The binder covers a face of β-strands and adjoining loops on its target, an Ig-like domain-containing protein. This surface is rich in serine, threonine and alanine.

Target sequence: MAKTAKQRKRSMAGFVGANGGTPLAPENSAAPEVTGTAQVGEELTASAGTWTGRPAPSLSYQWNRDGEPISGATANTYEPIEDDVGSPLTVTVTAANWSGTAAETSDPTANVAAAA

The binder is a nanobody, numbered sequentially rather than by an antibody scheme, with binding loops CDR1, CDR2 and CDR3. Every substitution is made in the binder.

Starting sequence: QVQLVESGGGLVQPGGSLRLSCAASGSTFHLLASGWYRQAPGKQRELVAHIITNGIAFYADSVKGRFTISRDNAKNTVYLQMNSLKPEDTAVYYCNEMRYKILNISSGRFEIYTSWGQGTQVTVSS

A model of the two together, with the target as the first chain:
Amino acid sequence: MAKTAKQRKRSMAGFVGANGGTPLAPENSAAPEVTGTAQVGEELTASAGTWTGRPAPSLSYQWNRDGEPISGATANTYEPIEDDVGSPLTVTVTAANWSGTAAETSDPTANVAAAA
Amino acid sequence: QVQLVESGGGLVQPGGSLRLSCAASGSTFHLLASGWYRQAPGKQRELVAHIITNGIAFYADSVKGRFTISRDNAKNTVYLQMNSLKPEDTAVYYCNEMRYKILNISSGRFEIYTSWGQGTQVTVSS
């Protein structure tokens, strides 16, 4: 009986990587987060979240205004501009290695406030 | 729904080269990654190369140094340059794209959508 449960196809399909471990596609275990003040002229910082994967994945960022990508906003920091005022911001982090790609999006900031 | 159209496959002799193209159209989902997979007769589909939006690319060991993935974002097209082709590269090659859309900002719901092309045959033989 227990054998059957153990056989469920892990299916690891028998992969054993050259480094002695099974290659693993990226998976998120903690979402990215945005810190800082959501205000024109104030720098926001994205944490990448927590990612598993073998090898350790490479990361990329995309900031979004009200759910839509902000063209060129691909660093782990972002300084809001006037067009952002009244909109919440999120960041989407893409994690990739040669086994695969995954992505996760942060919770939104408050609506961006105008410059002080 | 994104539509992916591959082109550039064909018959080539060992040592030859081909360049595959995959043009995307018709989606409001936002790009995360593009990739090329292949499936030989009787085998499972396998990843050949993929590239994320910041230009970092990954390759299967069997193609490193021979194949190059690249993307032209203005043309919404991903390419696979295949050099020094070998008979074992014979397969149907598929492009795919991963894209996202934020469905509900307050709840944090977002969706990842993966699209596949119909495939293009690459045959390497004398």

All structures and binding outcomes here are computed, not measured.

## Design 1

In CDR3, the substitutions are Ile105 to Gly and Thr114 to Arg. Ile105 rests against target Asp66, Gly67, Pro88 and Pro108, while Thr114 has no lasting contact. The predicted consequence for binding is a gain, and this design becomes the running best.

Gly105 gives up the packing, but Arg114 hydrogen-bonds to the backbone of target Thr101, so arginine's long reach may be what helps.

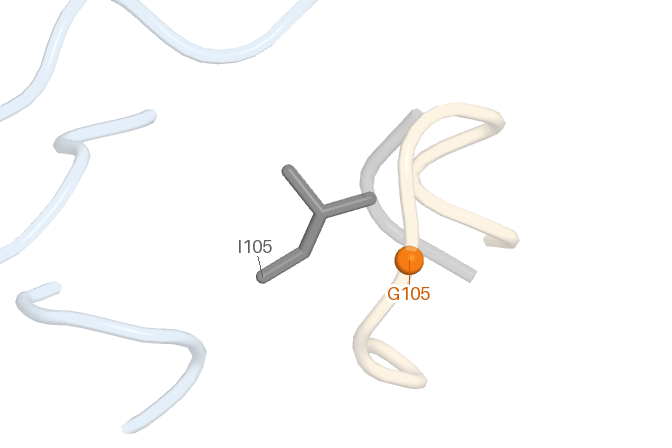
Ile105 to Gly, with the old residue gray and the new orange; target residues, blue elsewhere, are too distant to draw. Dashes in these pictures mark polar contacts in a single prediction; the text counts only contacts that most of the models share.

## Design 2

Tyr100 to Leu comes with Phe110 to Lys, both in CDR3. Tyr100 hydrogen-bonds to target Asn64, and Phe110 covers target Thr92 and Ala103 through Thr105. All told, the variant is predicted to bind far more weakly.

No reliable pose emerges. Losing the hydroxyl, trading a ring for a charge, or both could be responsible.

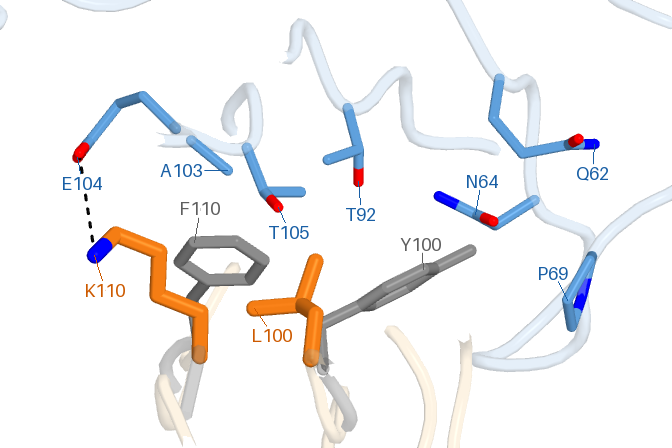
Tyr100 to Leu and Phe110 to Lys, near target Asn64, Thr92 and Glu104.

## Design 3

Ile102 to Asn accompanies Phe110 to Leu. Ile102, in CDR3, touches target Asn64 and Gly67, while Phe110 lies along the target's Ala103 strand. The predicted advantage goes to the running best, by a wide margin.

The pose shifts. Asn102 hydrogen-bonds to the backbone of target Asp66, and Leu110 reaches only target Gly67 and Thr105. The new bond apparently cannot repay the lost packing.

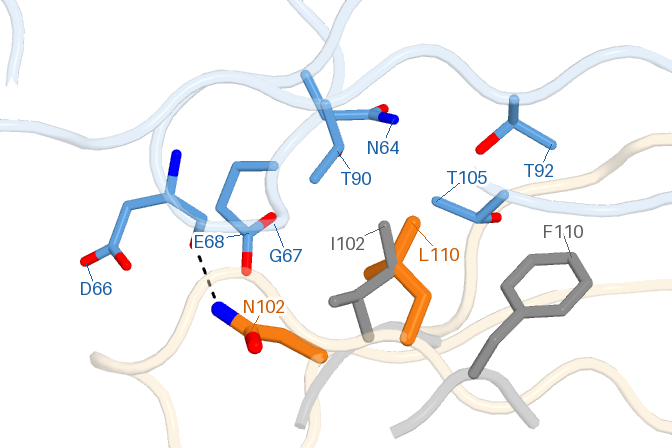
Ile102 to Asn and Phe110 to Leu, near target Asp66, Gly67 and Thr105.

## Design 4

Phe58 to Tyr is paired with Phe110 to Leu. Phe58, in CDR2, contacts target Ala96, Asn97 and Trp98, and Phe110 the target's Ala103 strand. As modeled, the pair greatly impairs binding.

Tyr58 adds hydrogen bonds to target Ser58 and the Ala96 backbone, but the binder moves, and its Ile52, Ile56 and Met98 lose contacts. Again, packing seems to outweigh added hydrogen bonds.

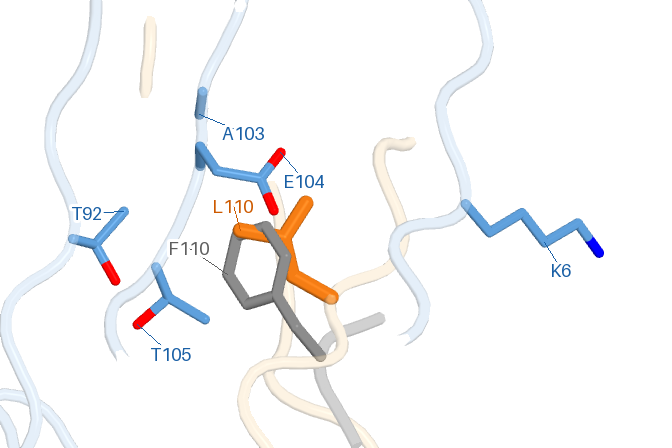
Phe110 to Leu, beside target Thr92, Ala103, Glu104 and Thr105.

## Design 5

Ala33 to Glu, in CDR1, joins Arg114 to His. Ala33 grazes target Thr101, whose backbone bonds to Arg114. Versus the running best, the variant is predicted to be about as good, and it is not kept.

Glu33 gains a hydrogen bond to target Thr101 as His114 loses one, so the effects may cancel.

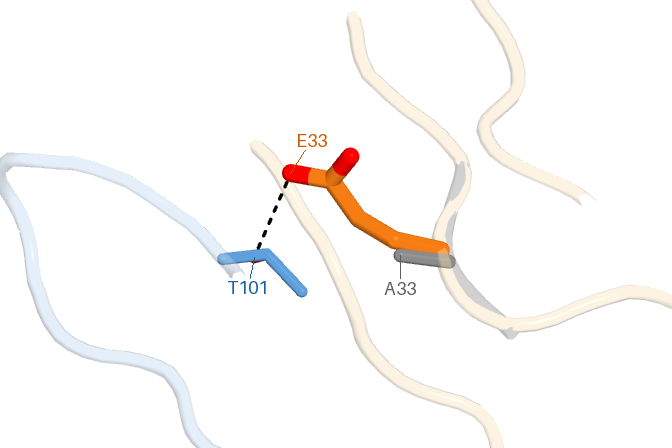
Ala33 to Glu, beside target Thr101.

## Design 6

Ile52 to Leu alters a CDR2 residue seated on target Thr94 and Ala96. The computed verdict is sharply reduced binding.

Leu52 keeps target Ala96 but loses Thr94. The isomers differ only in branching, and isoleucine's shape probably fits better among the present neighbors.

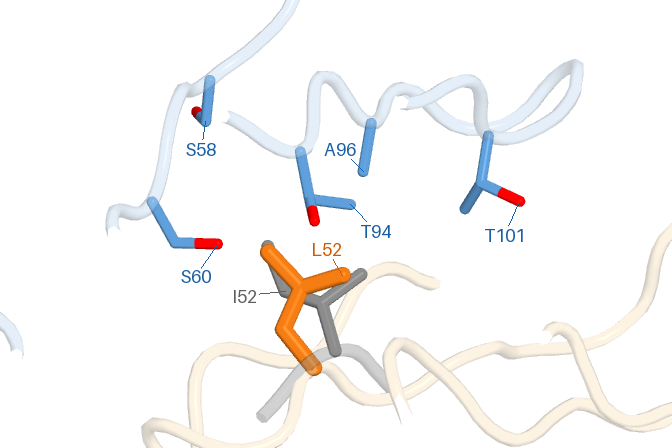
Ile52 to Leu, near target Ser60, Thr94 and Ala96.

## Design 7

This design combines Leu32 to His, His50 to Leu and Tyr100 to Lys. Leu32 (CDR1) touches target Ala103; His50 (CDR2) hydrogen-bonds to target Thr101 and the Asn97 backbone, and Tyr100 to target Asn64. The expected consequence for complex formation is a large loss.

The binder cannot be placed with confidence. Removing hydrogen-bonding groups is a plausible cause, though no substitution is isolated.

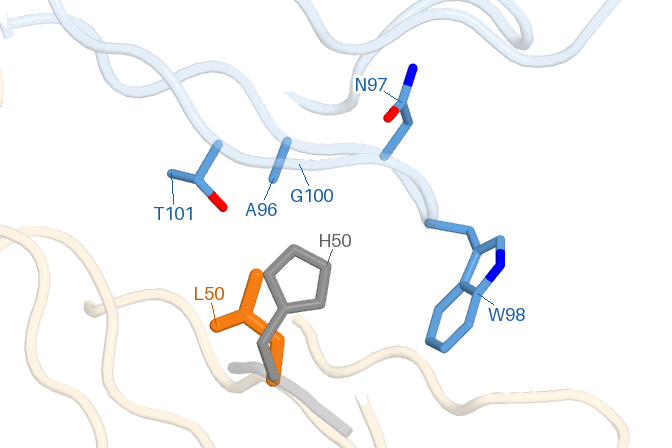
His50 to Leu, overlaid on the earlier pose near target Asn97, Gly100 and Thr101.

## Design 8

Ala33 to Tyr replaces a methyl group that only brushes target Thr101. Overall, the variant is predicted to bind much more weakly.

There is no trustworthy pose to inspect, but the ring may lack room with the surrounding binder residues unchanged.

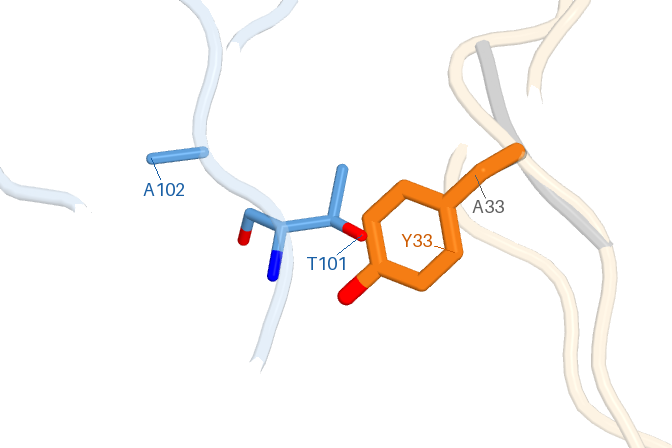
Ala33 to Tyr, overlaid on the earlier pose near target Thr101 and Ala102.

## Design 9

Leu32 to Arg comes with Phe58 to Val. Leu32 meets target Ala103, and Phe58 spans target Ala96 through Trp98. The computed comparison heavily favors the running best.

The pose is uncertain. Valine probably cannot cover what the ring does, and arginine may bring charge to a nonpolar contact.

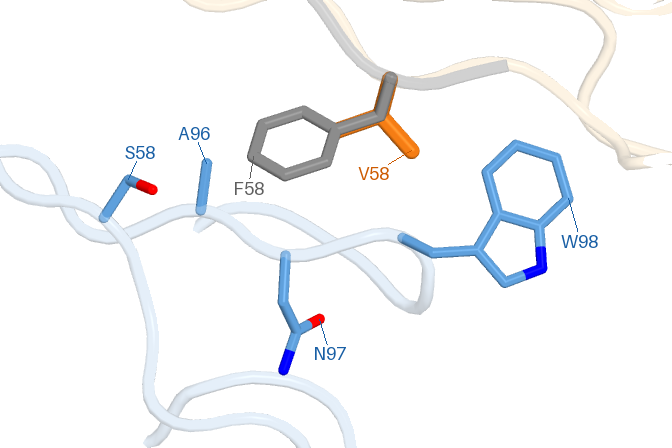
Phe58 to Val, overlaid on the earlier pose near target Ala96, Asn97 and Trp98.

## Design 10

Arg114 to Glu reverses the charge of the residue bonded to the backbone of target Thr101. In the model, this appears to impair binding.

Glu114 finds no stable partner. A carboxylate cannot donate a hydrogen bond to a backbone carbonyl, which likely explains the preference for arginine.

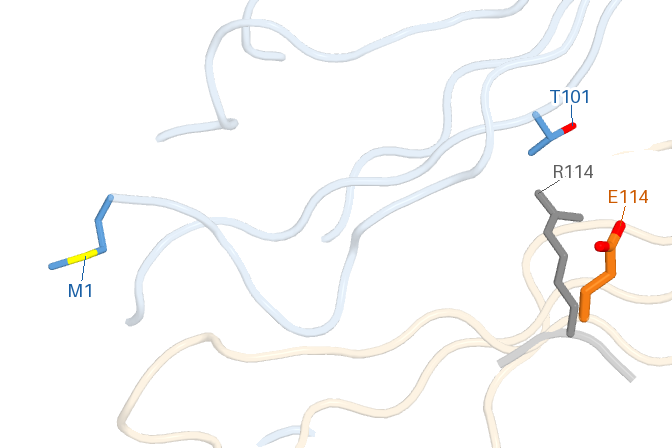
Arg114 to Glu, with target Met1 and Thr101.

## Design 11

Thr53 to Ser (CDR2) and Asn104 to Val (CDR3) change residues that lightly touch target Ser60 and Asp66, respectively. Versus the running best, the variant is expected to be the weaker binder.

Neither new residue holds a contact, and binder Arg114 loses its backbone bond. The effect may be indirect, since the local contacts do not explain it.

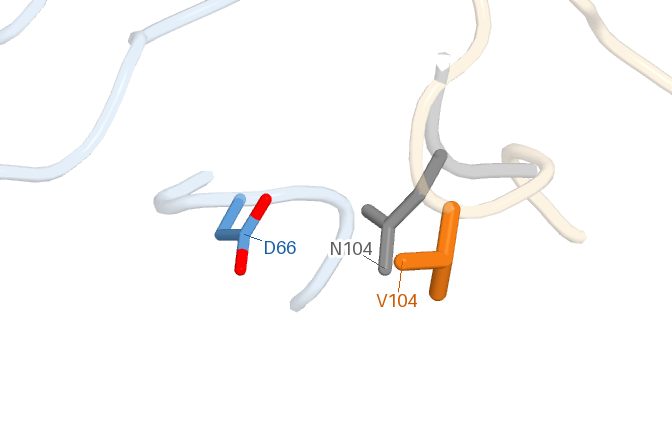
Asn104 to Val, near target Asp66.

## Design 12

Gly105 to Val adds a side chain at a position currently without lasting contact. The predicted verdict is improved binding, making this the running best.

Val105 nestles against target Asp66 and Pro88, and binder Arg114 also bonds to the side chain of target Thr101, although binder His50 stops doing so. Valine probably helps by supplying nonpolar packing and stiffening the loop.

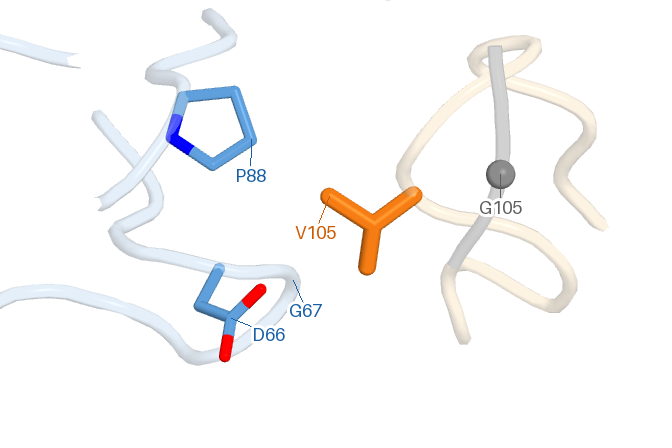
Gly105 to Val, beside target Asp66, Gly67 and Pro88.

## Design 13

Ile52 to Thr, Phe58 to Tyr and Val105 to His change residues lying on target Thr94 and Ala96, Ala96 through Trp98, and Asp66 and Pro88, respectively. The modeled consequence for binding is a severe loss.

No dependable pose results. Each substitution adds polarity at a packing site, which may weaken several patches at once.

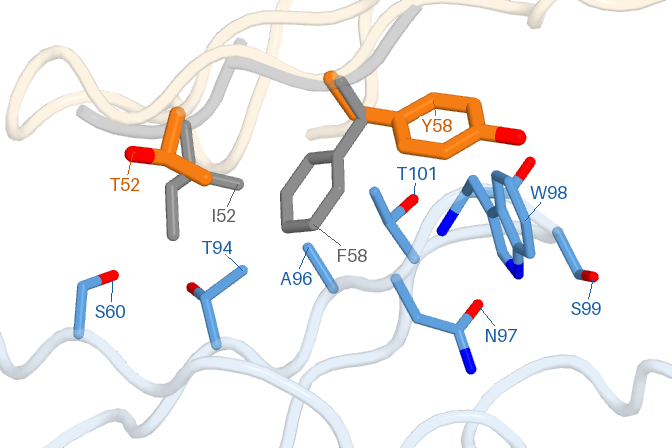
Ile52 to Thr and Phe58 to Tyr, overlaid on the earlier pose near target Thr94, Ala96 and Trp98.

## Design 14

His30 to Tyr joins Ser106 to Gly and Arg114 to Asp. His30 (CDR1) hydrogen-bonds to target Glu68 and touches Pro69, Ser106 (CDR3) skims target Pro108, and Arg114 bonds to target Thr101. All told, predicted binding is far weaker.

Tyr30 preserves histidine's contacts, while Asp114 forms a salt bridge with target Arg8. Losing arginine's hold on Thr101 probably contributes, as in Design 10.

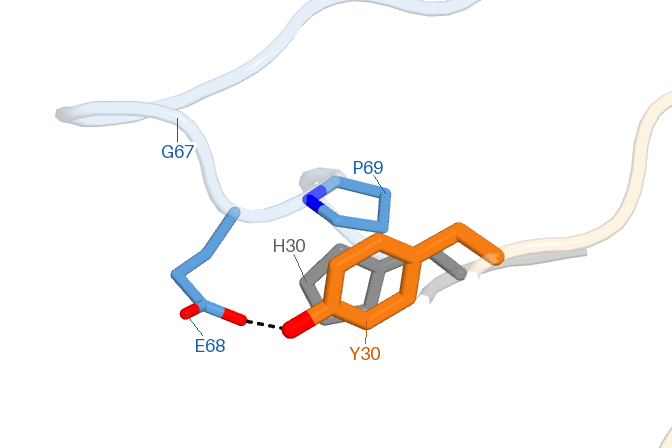
His30 to Tyr, beside target Gly67, Glu68 and Pro69.

## Design 15

His50 to Ser accompanies Arg114 to Asn. His50 contacts target Gly100 and bonds to the Asn97 backbone, while Arg114 engages target Thr101. The predicted advantage lies with the running best.

The pose shifts, and neither replacement keeps a steady contact. Both are polar, but presumably too short to reach the old partners.

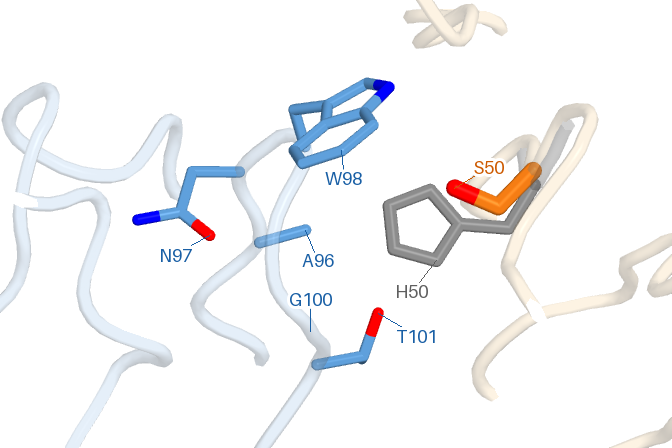
His50 to Ser, near target Asn97, Gly100 and Thr101.

## Design 16

Ala33 to Tyr, Ile52 to Leu and Ser106 to Arg are made together. Ala33 sits against target Thr101, Ile52 against target Thr94 and Ala96, and Ser106 just reaches target Pro108. As modeled, the combination enhances binding and becomes the running best.

The binder settles differently. Tyr33 covers target Ala96 and Thr101, Leu52 moves to target Ser60, and binder Thr53 bonds to the backbone of target Tyr61, while binder His50 and Asn54 lose their backbone bonds. Tyr33 and Leu52 were each strongly unfavorable alone, so leucine may make room for the ring. Arg106 has no stable contact, but neither its influence nor that of the inherited Val105 can be excluded.

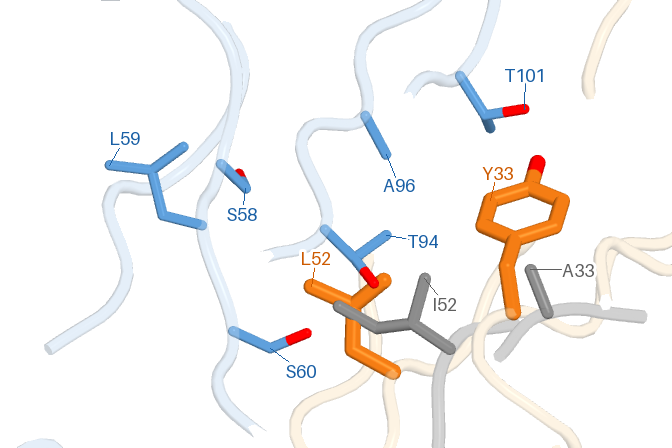
Ala33 to Tyr and Ile52 to Leu, near target Ser60, Ala96 and Thr101.

## Design 17

The substitutions are Leu32 to Ile, Thr53 to Asp and Tyr59 to Arg. Leu32 now touches target Thr92, Thr53 bonds to the backbone of target Tyr61, and Tyr59 (CDR2) has no regular partner. Versus the running best, the variant is predicted to be the weaker binder.

Ile32 moves to target Thr94, Asp53 only grazes the surface, and Arg59 stays unengaged. The lost backbone bond is a likely contributor.

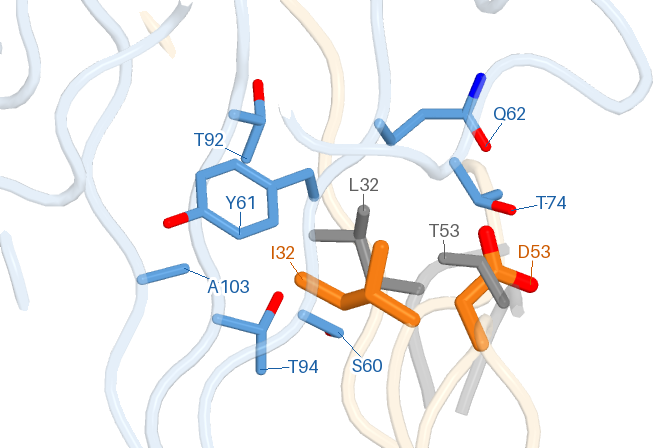
Leu32 to Ile and Thr53 to Asp, near target Tyr61, Thr92 and Thr94.

## What the target favors

Design 16 is the best overall, with a confidently modeled interface and far better predicted binding than the start. It carries Ala33 to Tyr, Ile52 to Leu, Ile105 to Val, Ser106 to Arg and Thr114 to Arg.

Final sequence: QVQLVESGGGLVQPGGSLRLSCAASGSTFHLLYSGWYRQAPGKQRELVAHILTNGIAFYADSVKGRFTISRDNAKNTVYLQMNSLKPEDTAVYYCNEMRYKILNVRSGRFEIYRSWGQGTQVTVSS

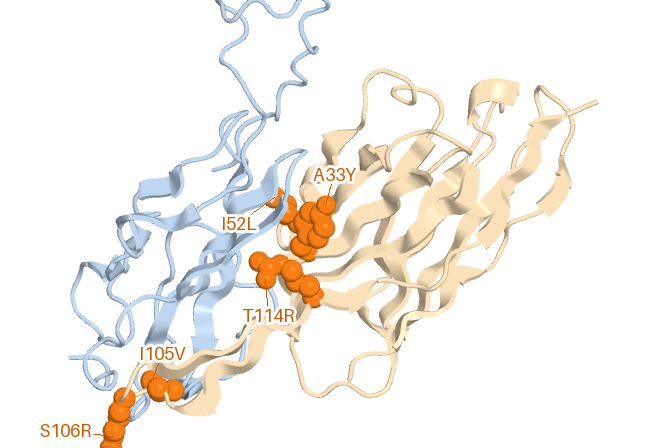
The final complex, with the target pale blue, the binder pale orange and side chains that differ from the start as orange spheres.

The predictions favor broad packing over the target's small side chains, secured by well-placed hydrogen bonds. In CDR3, this means aromatic Phe110 on target Ala103 through Thr105, Tyr100 and Ile102 at target Asn64, compact Val105 at target Pro88, and a long donor, Arg114, at the backbone of target Thr101. Of these, only positions 105 and 114 are tested singly.

In CDR1 and CDR2, the predictions favor Tyr33 and Leu52 together, phenylalanine at position 58, and Thr53 bonded to the target backbone. Binder His30, Leu32, His50 and framework Leu47 complete the interface.

They disfavor short or acidic residues at binder position 114, Tyr33 or Leu52 introduced alone, and combinations that remove interface rings or sacrifice nonpolar packing for extra polar contacts.